# Substitutions in a nanobody against a ketosteroid isomerase-like protein

The target is a ketosteroid isomerase-like protein from Cyclobacteriaceae.

Target sequence: MKNSIFLLLLLSIAGCATESRYTQQSAEIDSIKAAIGHYVNGDWDAYSANYADGATIFFNATEENPATVAETIAAQKLSIEPLSTYSFDRDKEDLEMVVTDEGETWVNYWGTWKGTLAATGEEFVIPVHLTYQFVDGKVVKAYGYWNNTAIQMALMELQEASEMAAMETSE

Starting nanobody, numbered sequentially rather than by an antibody scheme: QVQLVESGGGLVQPRGSLRLSCAASGFFISNYIMSWYRQAPGKEREMVSTIDSSDGSTNYSDSVKGRFTISRDNAKNTVYLHMNSLKPEDTAVYYCNAFTMWDNPWGQGTQVTVSS

Computed backbone of the complex, before any changes:
Amino acid sequence: MKNSIFLLLLLSIAGCATESRYTQQSAEIDSIKAAIGHYVNGDWDAYSANYADGATIFFNATEENPATVAETIAAQKLSIEPLSTYSFDRDKEDLEMVVTDEGETWVNYWGTWKGTLAATGEEFVIPVHLTYQFVDGKVVKAYGYWNNTAIQMALMELQEASEMAAMETSE
Amino acid sequence: QVQLVESGGGLVQPRGSLRLSCAASGFFISNYIMSWYRQAPGKEREMVSTIDSSDGSTNYSDSVKGRFTISRDNAKNTVYLHMNSLKPEDTAVYYCNAFTMWDNPWGQGTQVTVSS
Repeated sequence: MKNSIFLLLLLSIAGCATESRYTQQSAEIDSIKAAIGHYVNGDWDAYSANYADGATIFFNATEENPATVAETIAAQKLSIEPLSTYSFDRDKEDLEMVVTDEGETWVNYWGTWKGTLAATGEEFVIPVHLTYQFVDGKVVKAYGYWNNTAIQMALMELQEASEMAAMETSE
Repeated sequence: QVQLVESGGGLVQPRGSLRLSCAASGFFISNYIMSWYRQAPGKEREMVSTIDSSDGSTNYSDSVKGRFTISRDNAKNTVYLHMNSLKPEDTAVYYCNAFTMWDNPWGQGTQVTVSS
């Protein structure tokens, strides 16, 4: 009697949750976790394999300024050159997958990027939000948002110092 | 402060030539993807040419291939657009752009007018 009642309650709970359009576990989520690892390790071929041909990327960009996967990888490579270390905090990342009313699959990522400027040893901690539309297991569209102000100002100061040193040596 | 300053625009005859310059300050152009864009009145801004500093490759829109050449001089921190065989359709404001994950600055543009 008690086991039969418990079984009926479990079936009721399972039936109520059968058509969720939200999850925190999926193959698409695993693909984004892997892509972040590929970025950190500099595995750019593996990084690009997550993207469909013709994918459009909007990292801190307006809709008028899409980037290709190739352009994004090139920009990422250039962006890490002045750094002695860079990483994402894998212990504190949050990911979710949603299916919209129109049937689109989106993975959302919240995490923290950390980097160290090689020339000064200055550390930067940047909260990052990324979102990805998946079709047939590949990213077709990506958006990213983060605040670059501190690292942009630090890089500008390094370049200005280099220009001033060059002028002094040419006197 | 980060700045891109275009120069070299002007009025030119059809089939003429012009060289645009984009002088950068506050960053090293060798650390950026450098591009030229243009915008004609009433039209959307379009890519003209890009130089990818990660592998040195260049790219051009179909409308300018074989006529325009992008180049850079890292010592002068300057990007160039050499424009040959100019057409009235090339009339636009030309913008310099620099791109990394940390910054995406734009110049204020230089006017190129090809007389009809």

All structures and binding effects here are computed, and however plausible they look, none has been measured.

## T100S

The first mutant carries T100S in CDR3, and its predicted binding is much stronger than that of the starting nanobody, our initial reference. Threonine and serine both only graze the target's Ala75 and Ser79, so the differences lie elsewhere. The binder's Phe28 gains contact with target Leu158, its Asn31 hydrogen-bonds to Glu81, and its Trp102 backbone bonds to Gln152. In exchange, binder Val2 leaves Met156, and the backbone of binder Phe27 loses its bond to Gln159.

Removing a methyl group may let the loop settle better in a tight space. Ser100 is carried forward in the new reference.

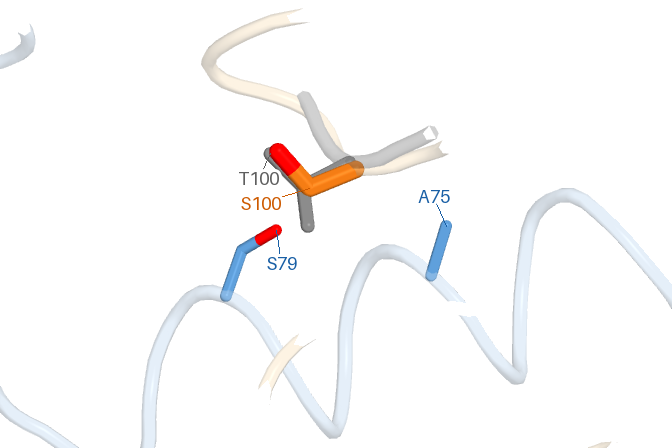
T100S beside target Ala75 and Ser79, with the old side chain in gray, the new one in orange and target residues in blue. Throughout, dashed lines are the polar contacts of just the one model drawn; the text follows the consensus of the predictions, so the two can differ.

## G26D

With G26D in CDR1, predicted affinity is far lower. Gly26 makes a backbone hydrogen bond to the target's Gln159. Aspartate gives that up and lies against Met156 and Glu160, bringing its negative charge close to both Glu160 and Glu163.

Repulsion from this acidic stretch is a likely cause, and the disturbance seems to spread: the binder also loses hydrogen bonds from Asn31 to target Glu81, from Arg45 to Asn65, and from the Met101 backbone to Ser79. Gly26 stays.

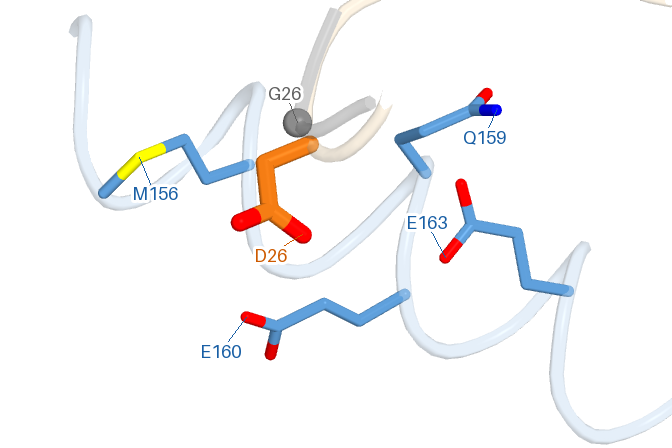
G26D with target Met156, Gln159, Glu160 and Glu163.

## M101Y

M101Y, in CDR3, makes predicted binding much weaker. In the reference, Met101 nestles among the target's Phe59, Ala75, Gln76, Ser79 and Trp146, while its backbone hydrogen-bonds to Ser79, Trp146 and Asn148. The mutant cannot be placed reliably on the target, so there are no new contacts to read. A flexible methionine can probably follow the shape of this pocket where a broad, rigid ring cannot, and it is retained.

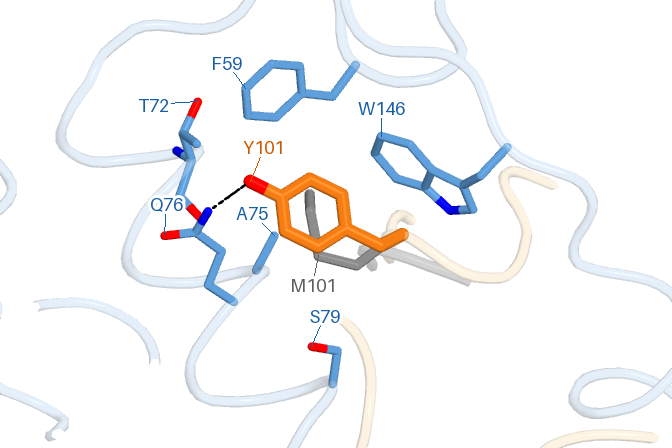
M101Y among target Phe59, Thr72, Ala75, Gln76, Ser79 and Trp146.

## I33L

Predicted affinity is higher with the CDR1 substitution I33L. Isoleucine rests on Glu71, Ala74 and Ala75 of a target helix, and leucine keeps only Glu71 and Ala74. The binder also loses the contacts of its Ser53 with target Leu78 and its Ser54 with Ala74.

These losses do not explain the gain. Moving the side-chain branch away from the backbone might ease the fit against the helix, but that is conjecture. Leu33 joins Ser100 in the reference.

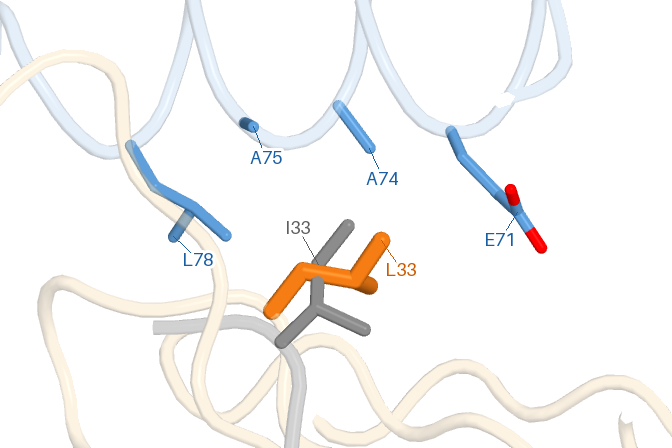
I33L next to target Glu71, Ala74, Ala75 and Leu78.

## F99I

The CDR3 mutant F99I has much weaker predicted binding. Phe99 spreads across the target's Ala67, Glu71 and Ala75, whereas isoleucine only just reaches Ala75. Alanines offer a low, nonpolar surface, which a shorter side chain branched at its β-carbon probably covers poorly. The reference keeps Phe99.

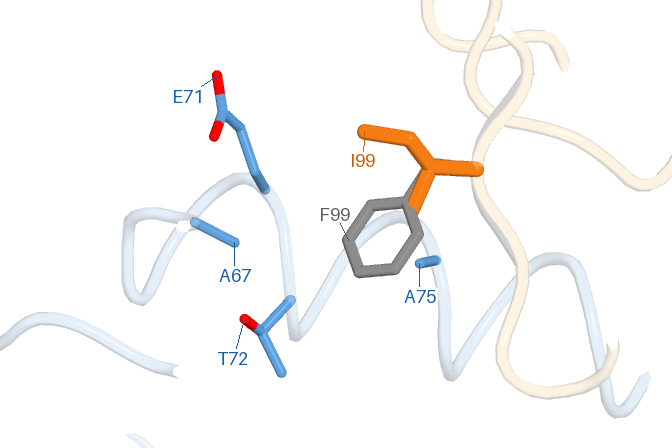
F99I with target Ala67, Glu71, Thr72 and Ala75.

## M101V

M101V lowers predicted affinity. Valine still meets the target's Gln76, Ser79 and Trp146, but no longer reaches Phe59 or Ala75. Of methionine's backbone hydrogen bonds, only that to Asn148 survives, and the neighboring binder residue Trp102 loses its bond to the Ser79 backbone.

Valine seems to fit the pocket without filling it, and the penalty is milder than with tyrosine. Together the two mutants suggest that both length and flexibility matter, and Met101 remains.

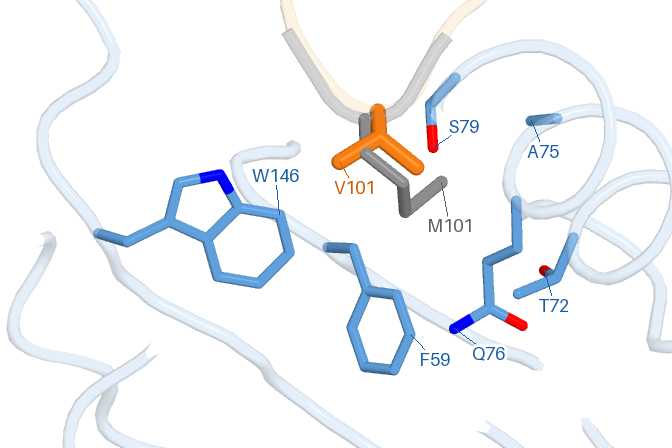
M101V among target Phe59, Thr72, Ala75, Gln76, Ser79 and Trp146.

## D103Y

Further along CDR3, D103Y gives weaker predicted binding. Asp103 both touches the target's Gln152 and hydrogen-bonds to it; tyrosine preserves the contact without the bond. Elsewhere, the backbone of binder Gln1 loses its bond to Glu160, and binder Asn31 comes away from Pro82. The large ring may be nudging the nanobody out of position. The substitution is not kept.

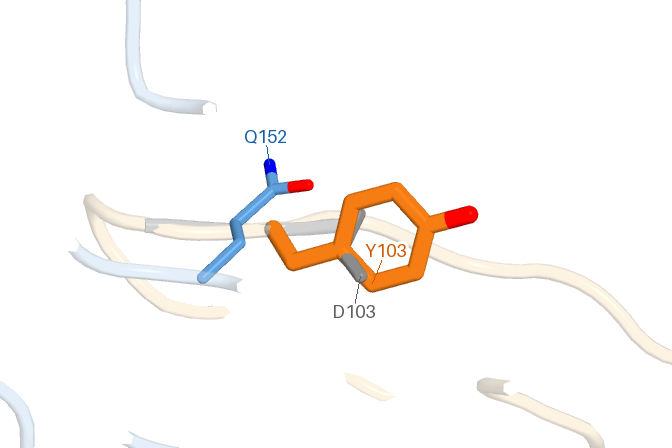
D103Y beside target Gln152.

## D103G

At the same position, D103G gives stronger predicted binding. Glycine also forfeits the hydrogen bond to the target's Gln152, and merely brushes that residue and Asn148. Meanwhile Val2, in the binder's framework, comes into contact with Gln152.

Aspartate's bond is therefore dispensable in the model, which makes bulk the likelier problem with tyrosine. Having no side chain may leave room for Val2 or let the loop turn more comfortably. The reference now carries Leu33, Ser100 and Gly103.

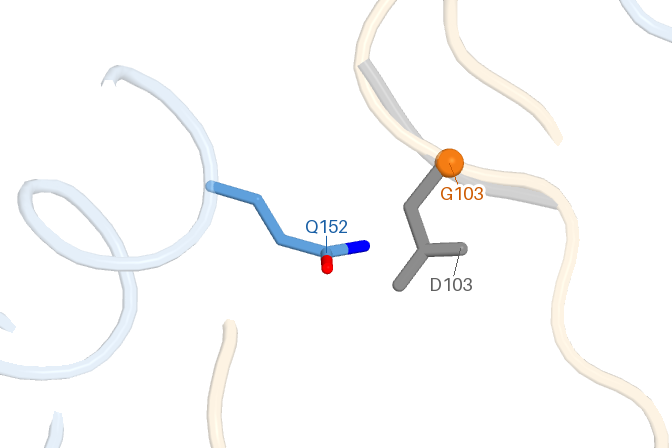
D103G beside target Gln152.

## F28Y

F28Y, in CDR1, leaves predicted affinity about the same. Phe28 lies along Leu158, Gln159 and Ser162 of a target helix, and tyrosine keeps Gln159 and Ser162 while losing Leu158. The added hydroxyl finds no hydrogen-bond partner on the target, and the position is probably exposed enough to tolerate it. With no clear gain, Phe28 stays.

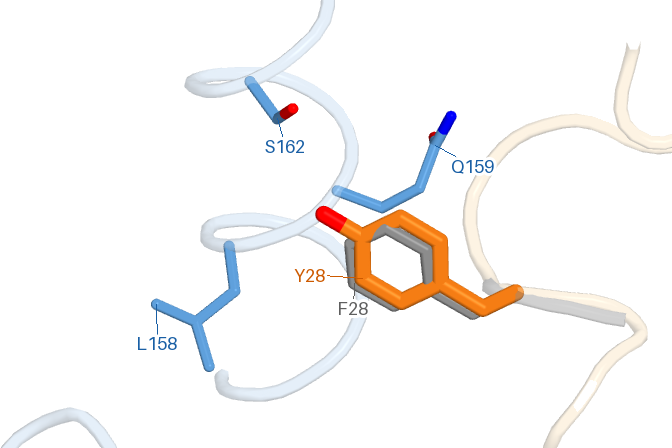
F28Y with target Leu158, Gln159 and Ser162.

## F28W

Predicted binding is essentially unchanged by F28W. Tryptophan holds on to the target's Leu158 and Gln159 but not Ser162. Binder Val2 gains contact with Met156, while binder Asn31 loses Pro82. These look like even trades, on a surface that accepts any of the three aromatic rings. The reference is left as it is.

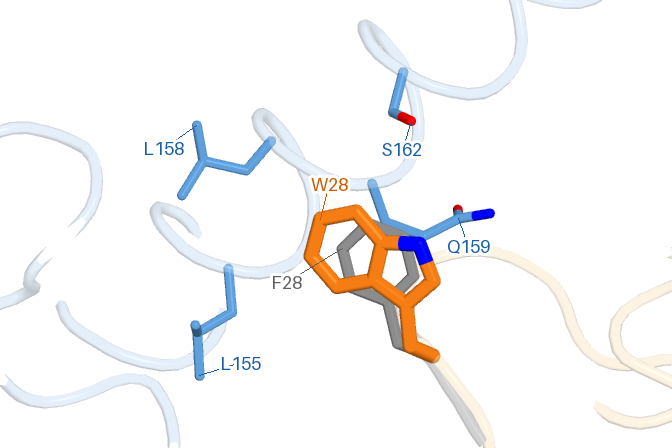
F28W with target Leu155, Leu158, Gln159 and Ser162.

## F99V

Back in CDR3, F99V makes predicted affinity far lower. Where phenylalanine covers the target's Ala67, Glu71 and Ala75, the valine mutant settles into no dependable arrangement. Valine is β-branched like isoleucine and shorter still, so it probably falls short of this patch too. Phe99 is kept.

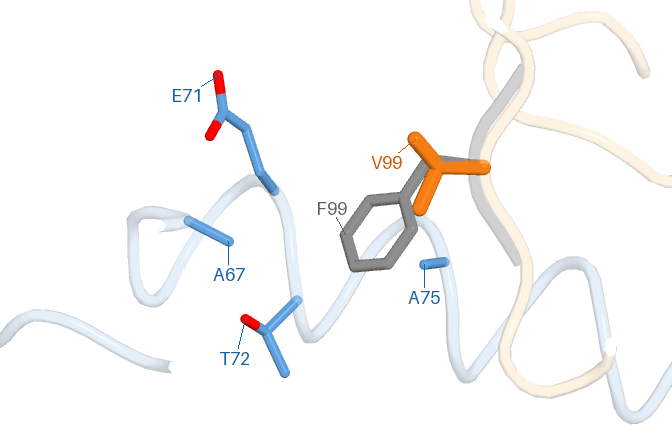
F99V with target Ala67, Glu71, Thr72 and Ala75.

## F27L

The CDR1 substitution F27L makes little difference to predicted affinity. Both phenylalanine and leucine have only glancing contact with the target's Gln159, so this side chain probably contributes little directly. The binder loses the contacts of Val2 with target Gln152 and of Asn31 with Pro82 at no evident cost, a caution against leaning on either to explain the results at position 103. Phe27 is retained.

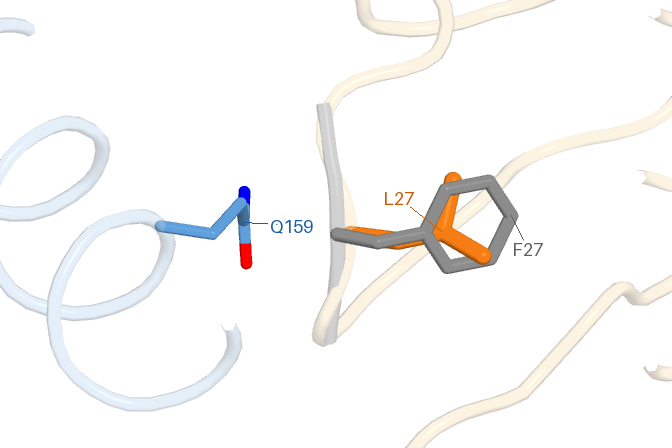
F27L near target Gln159.

## W102M

With W102M in CDR3, predicted binding is far weaker. Trp102 sits against the target's Ser79, Trp113, Ile151 and Leu155. Its ring NH donates a hydrogen bond to the Ser79 backbone, and its own backbone bonds to Asn148 and Gln152.

The methionine mutant yields no trustworthy model of the complex. Although hydrophobic, methionine has neither the broad face nor the NH of an indole, and presumably cannot bridge the two target helices in the same way. Trp102 stays.

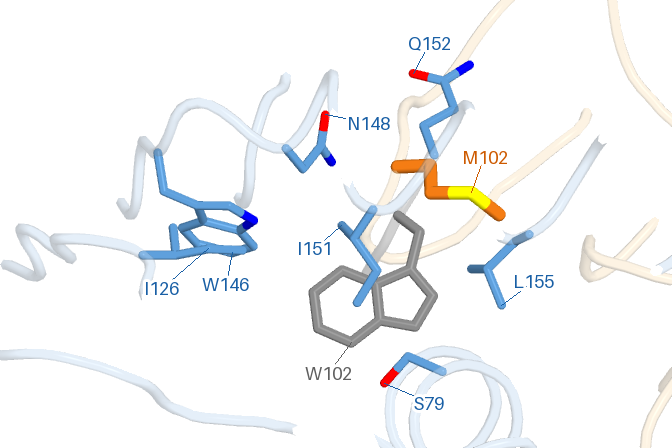
W102M among target Ser79, Ile126, Trp146, Asn148, Ile151, Gln152 and Leu155.

## F99L

The F99L mutant roughly matches the reference in predicted affinity. Leucine keeps a full contact with the target's Ala75, while giving up those that phenylalanine makes with Ala67 and Glu71.

Compare this with isoleucine, which has the same atoms but scarcely reaches Ala75 and, like valine, fares much worse. An aromatic ring appears unnecessary; what seems to count is covering Ala75, which side chains branching at the γ-carbon can do. Leucine brings no advantage, however, so Phe99 remains.

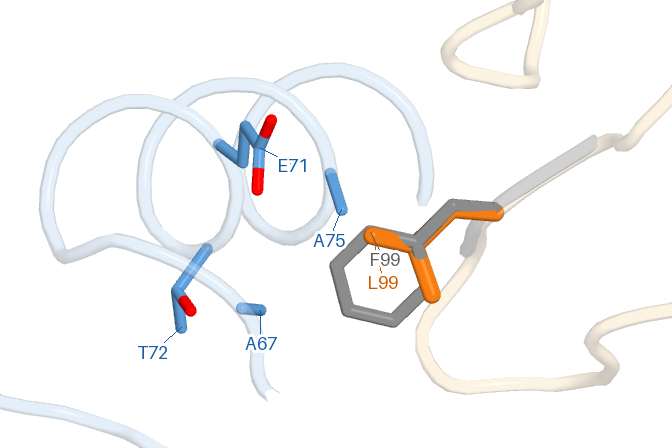
F99L with target Ala67, Glu71, Thr72 and Ala75.

## S100L

Predicted binding is much weaker with S100L in CDR3. In the current reference, Ser100 hydrogen-bonds to the target's Ser79. Leucine's side chain cannot make such a bond, and the mutant's position on the target is too uncertain to interpret. Since even threonine does much worse than serine here, crowding against the helix is a plausible cause. The reference keeps Ser100.

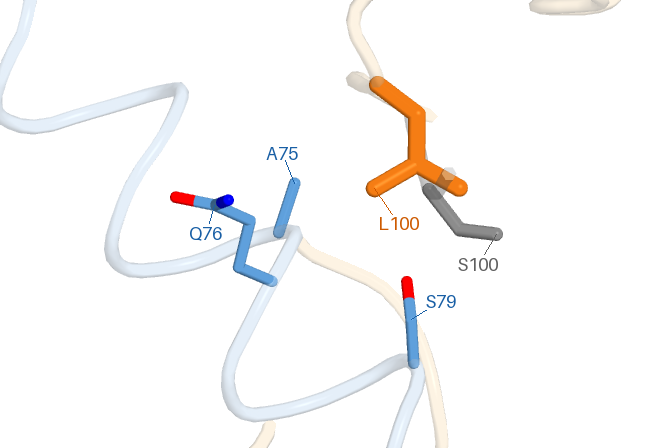
S100L laid onto the reference's pose, beside target Ala75, Gln76 and Ser79.

## Y32I

Y32I, in CDR1, gives far lower predicted affinity. Tyr32 only skims the target's Leu78, yet with isoleucine no convincing complex emerges. So slight a contact does not account for the loss. The ring may instead support the binder's own loops, holding them in the shape that meets the target. Tyr32 is retained.

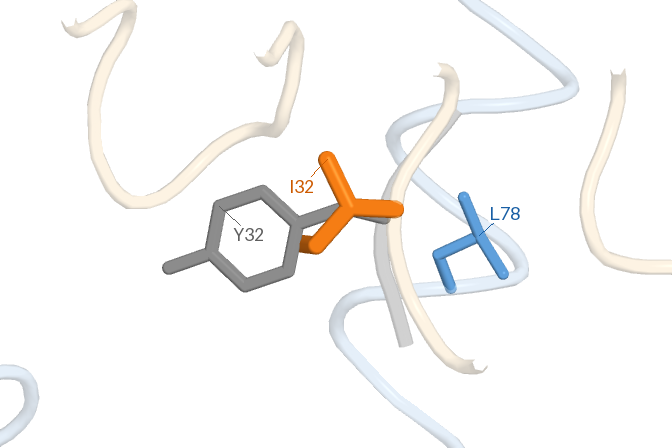
Y32I near target Leu78.

## S100K

The CDR3 mutant S100K has far weaker predicted binding. It removes the hydroxyl that lies by the target's Ser79, and the model offers no reliable contacts to replace serine's hydrogen bond. Lysine is long and charged, and would probably have to push into the target helix or bury its charge. That it fares as poorly as the nonpolar leucine points to size as the shared problem. Ser100 stays.

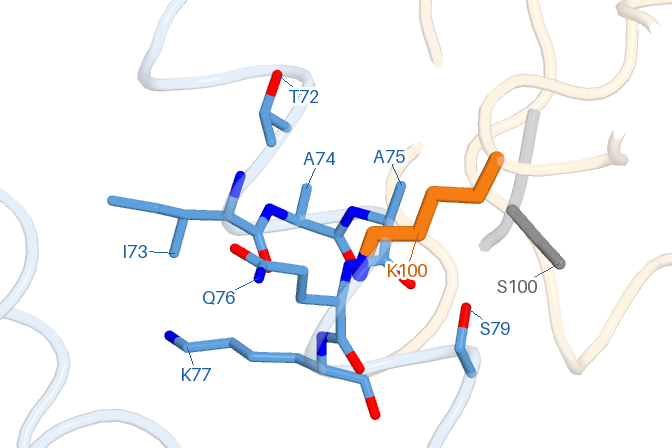
S100K laid onto the reference's pose, with target Thr72, Ile73, Ala74, Ala75, Gln76, Lys77 and Ser79.

## I33L + T100S + D103G

The best design combines I33L + T100S + D103G. Its predicted binding is much stronger than that of the starting nanobody, and its interface is modelled with confidence.

Final sequence: QVQLVESGGGLVQPRGSLRLSCAASGFFISNYLMSWYRQAPGKEREMVSTIDSSDGSTNYSDSVKGRFTISRDNAKNTVYLHMNSLKPEDTAVYYCNAFSMWGNPWGQGTQVTVSS

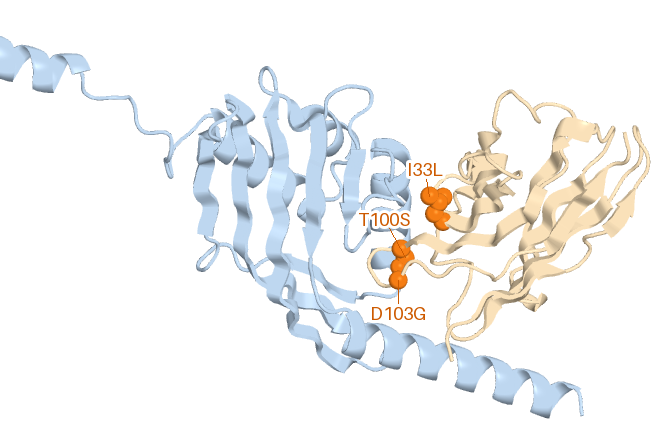
The whole final complex, with the target in pale blue, the binder in pale orange and the side chains that differ from the start as orange spheres.

## What this target wants from a binder

The predictions favor an interface carried by the binder's CDR3. Position 101 wants a long, flexible, nonpolar side chain, methionine, to reach target Phe59 and Trp146. Position 102 wants tryptophan, whose ring meets target Trp113, Ile151 and Leu155 and bonds to the Ser79 backbone. At 99, phenylalanine or leucine covers target Ala75. Between and beside these anchors, small residues do best: serine at 100 and glycine at 103.

In CDR1, the models prefer leucine to isoleucine at 33, and tyrosine to isoleucine at 32 despite its slight contact. Position 28 accepts any of the three aromatics tried, and 27 takes phenylalanine or leucine.

They argue against a negative charge at binder position 26, near target Glu160 and Glu163, where glycine serves well. They also disfavor β-branched side chains at 99 through 101, bulk at 100 or 103, a rigid ring at 101, and trading the indole at 102 for a slender chain.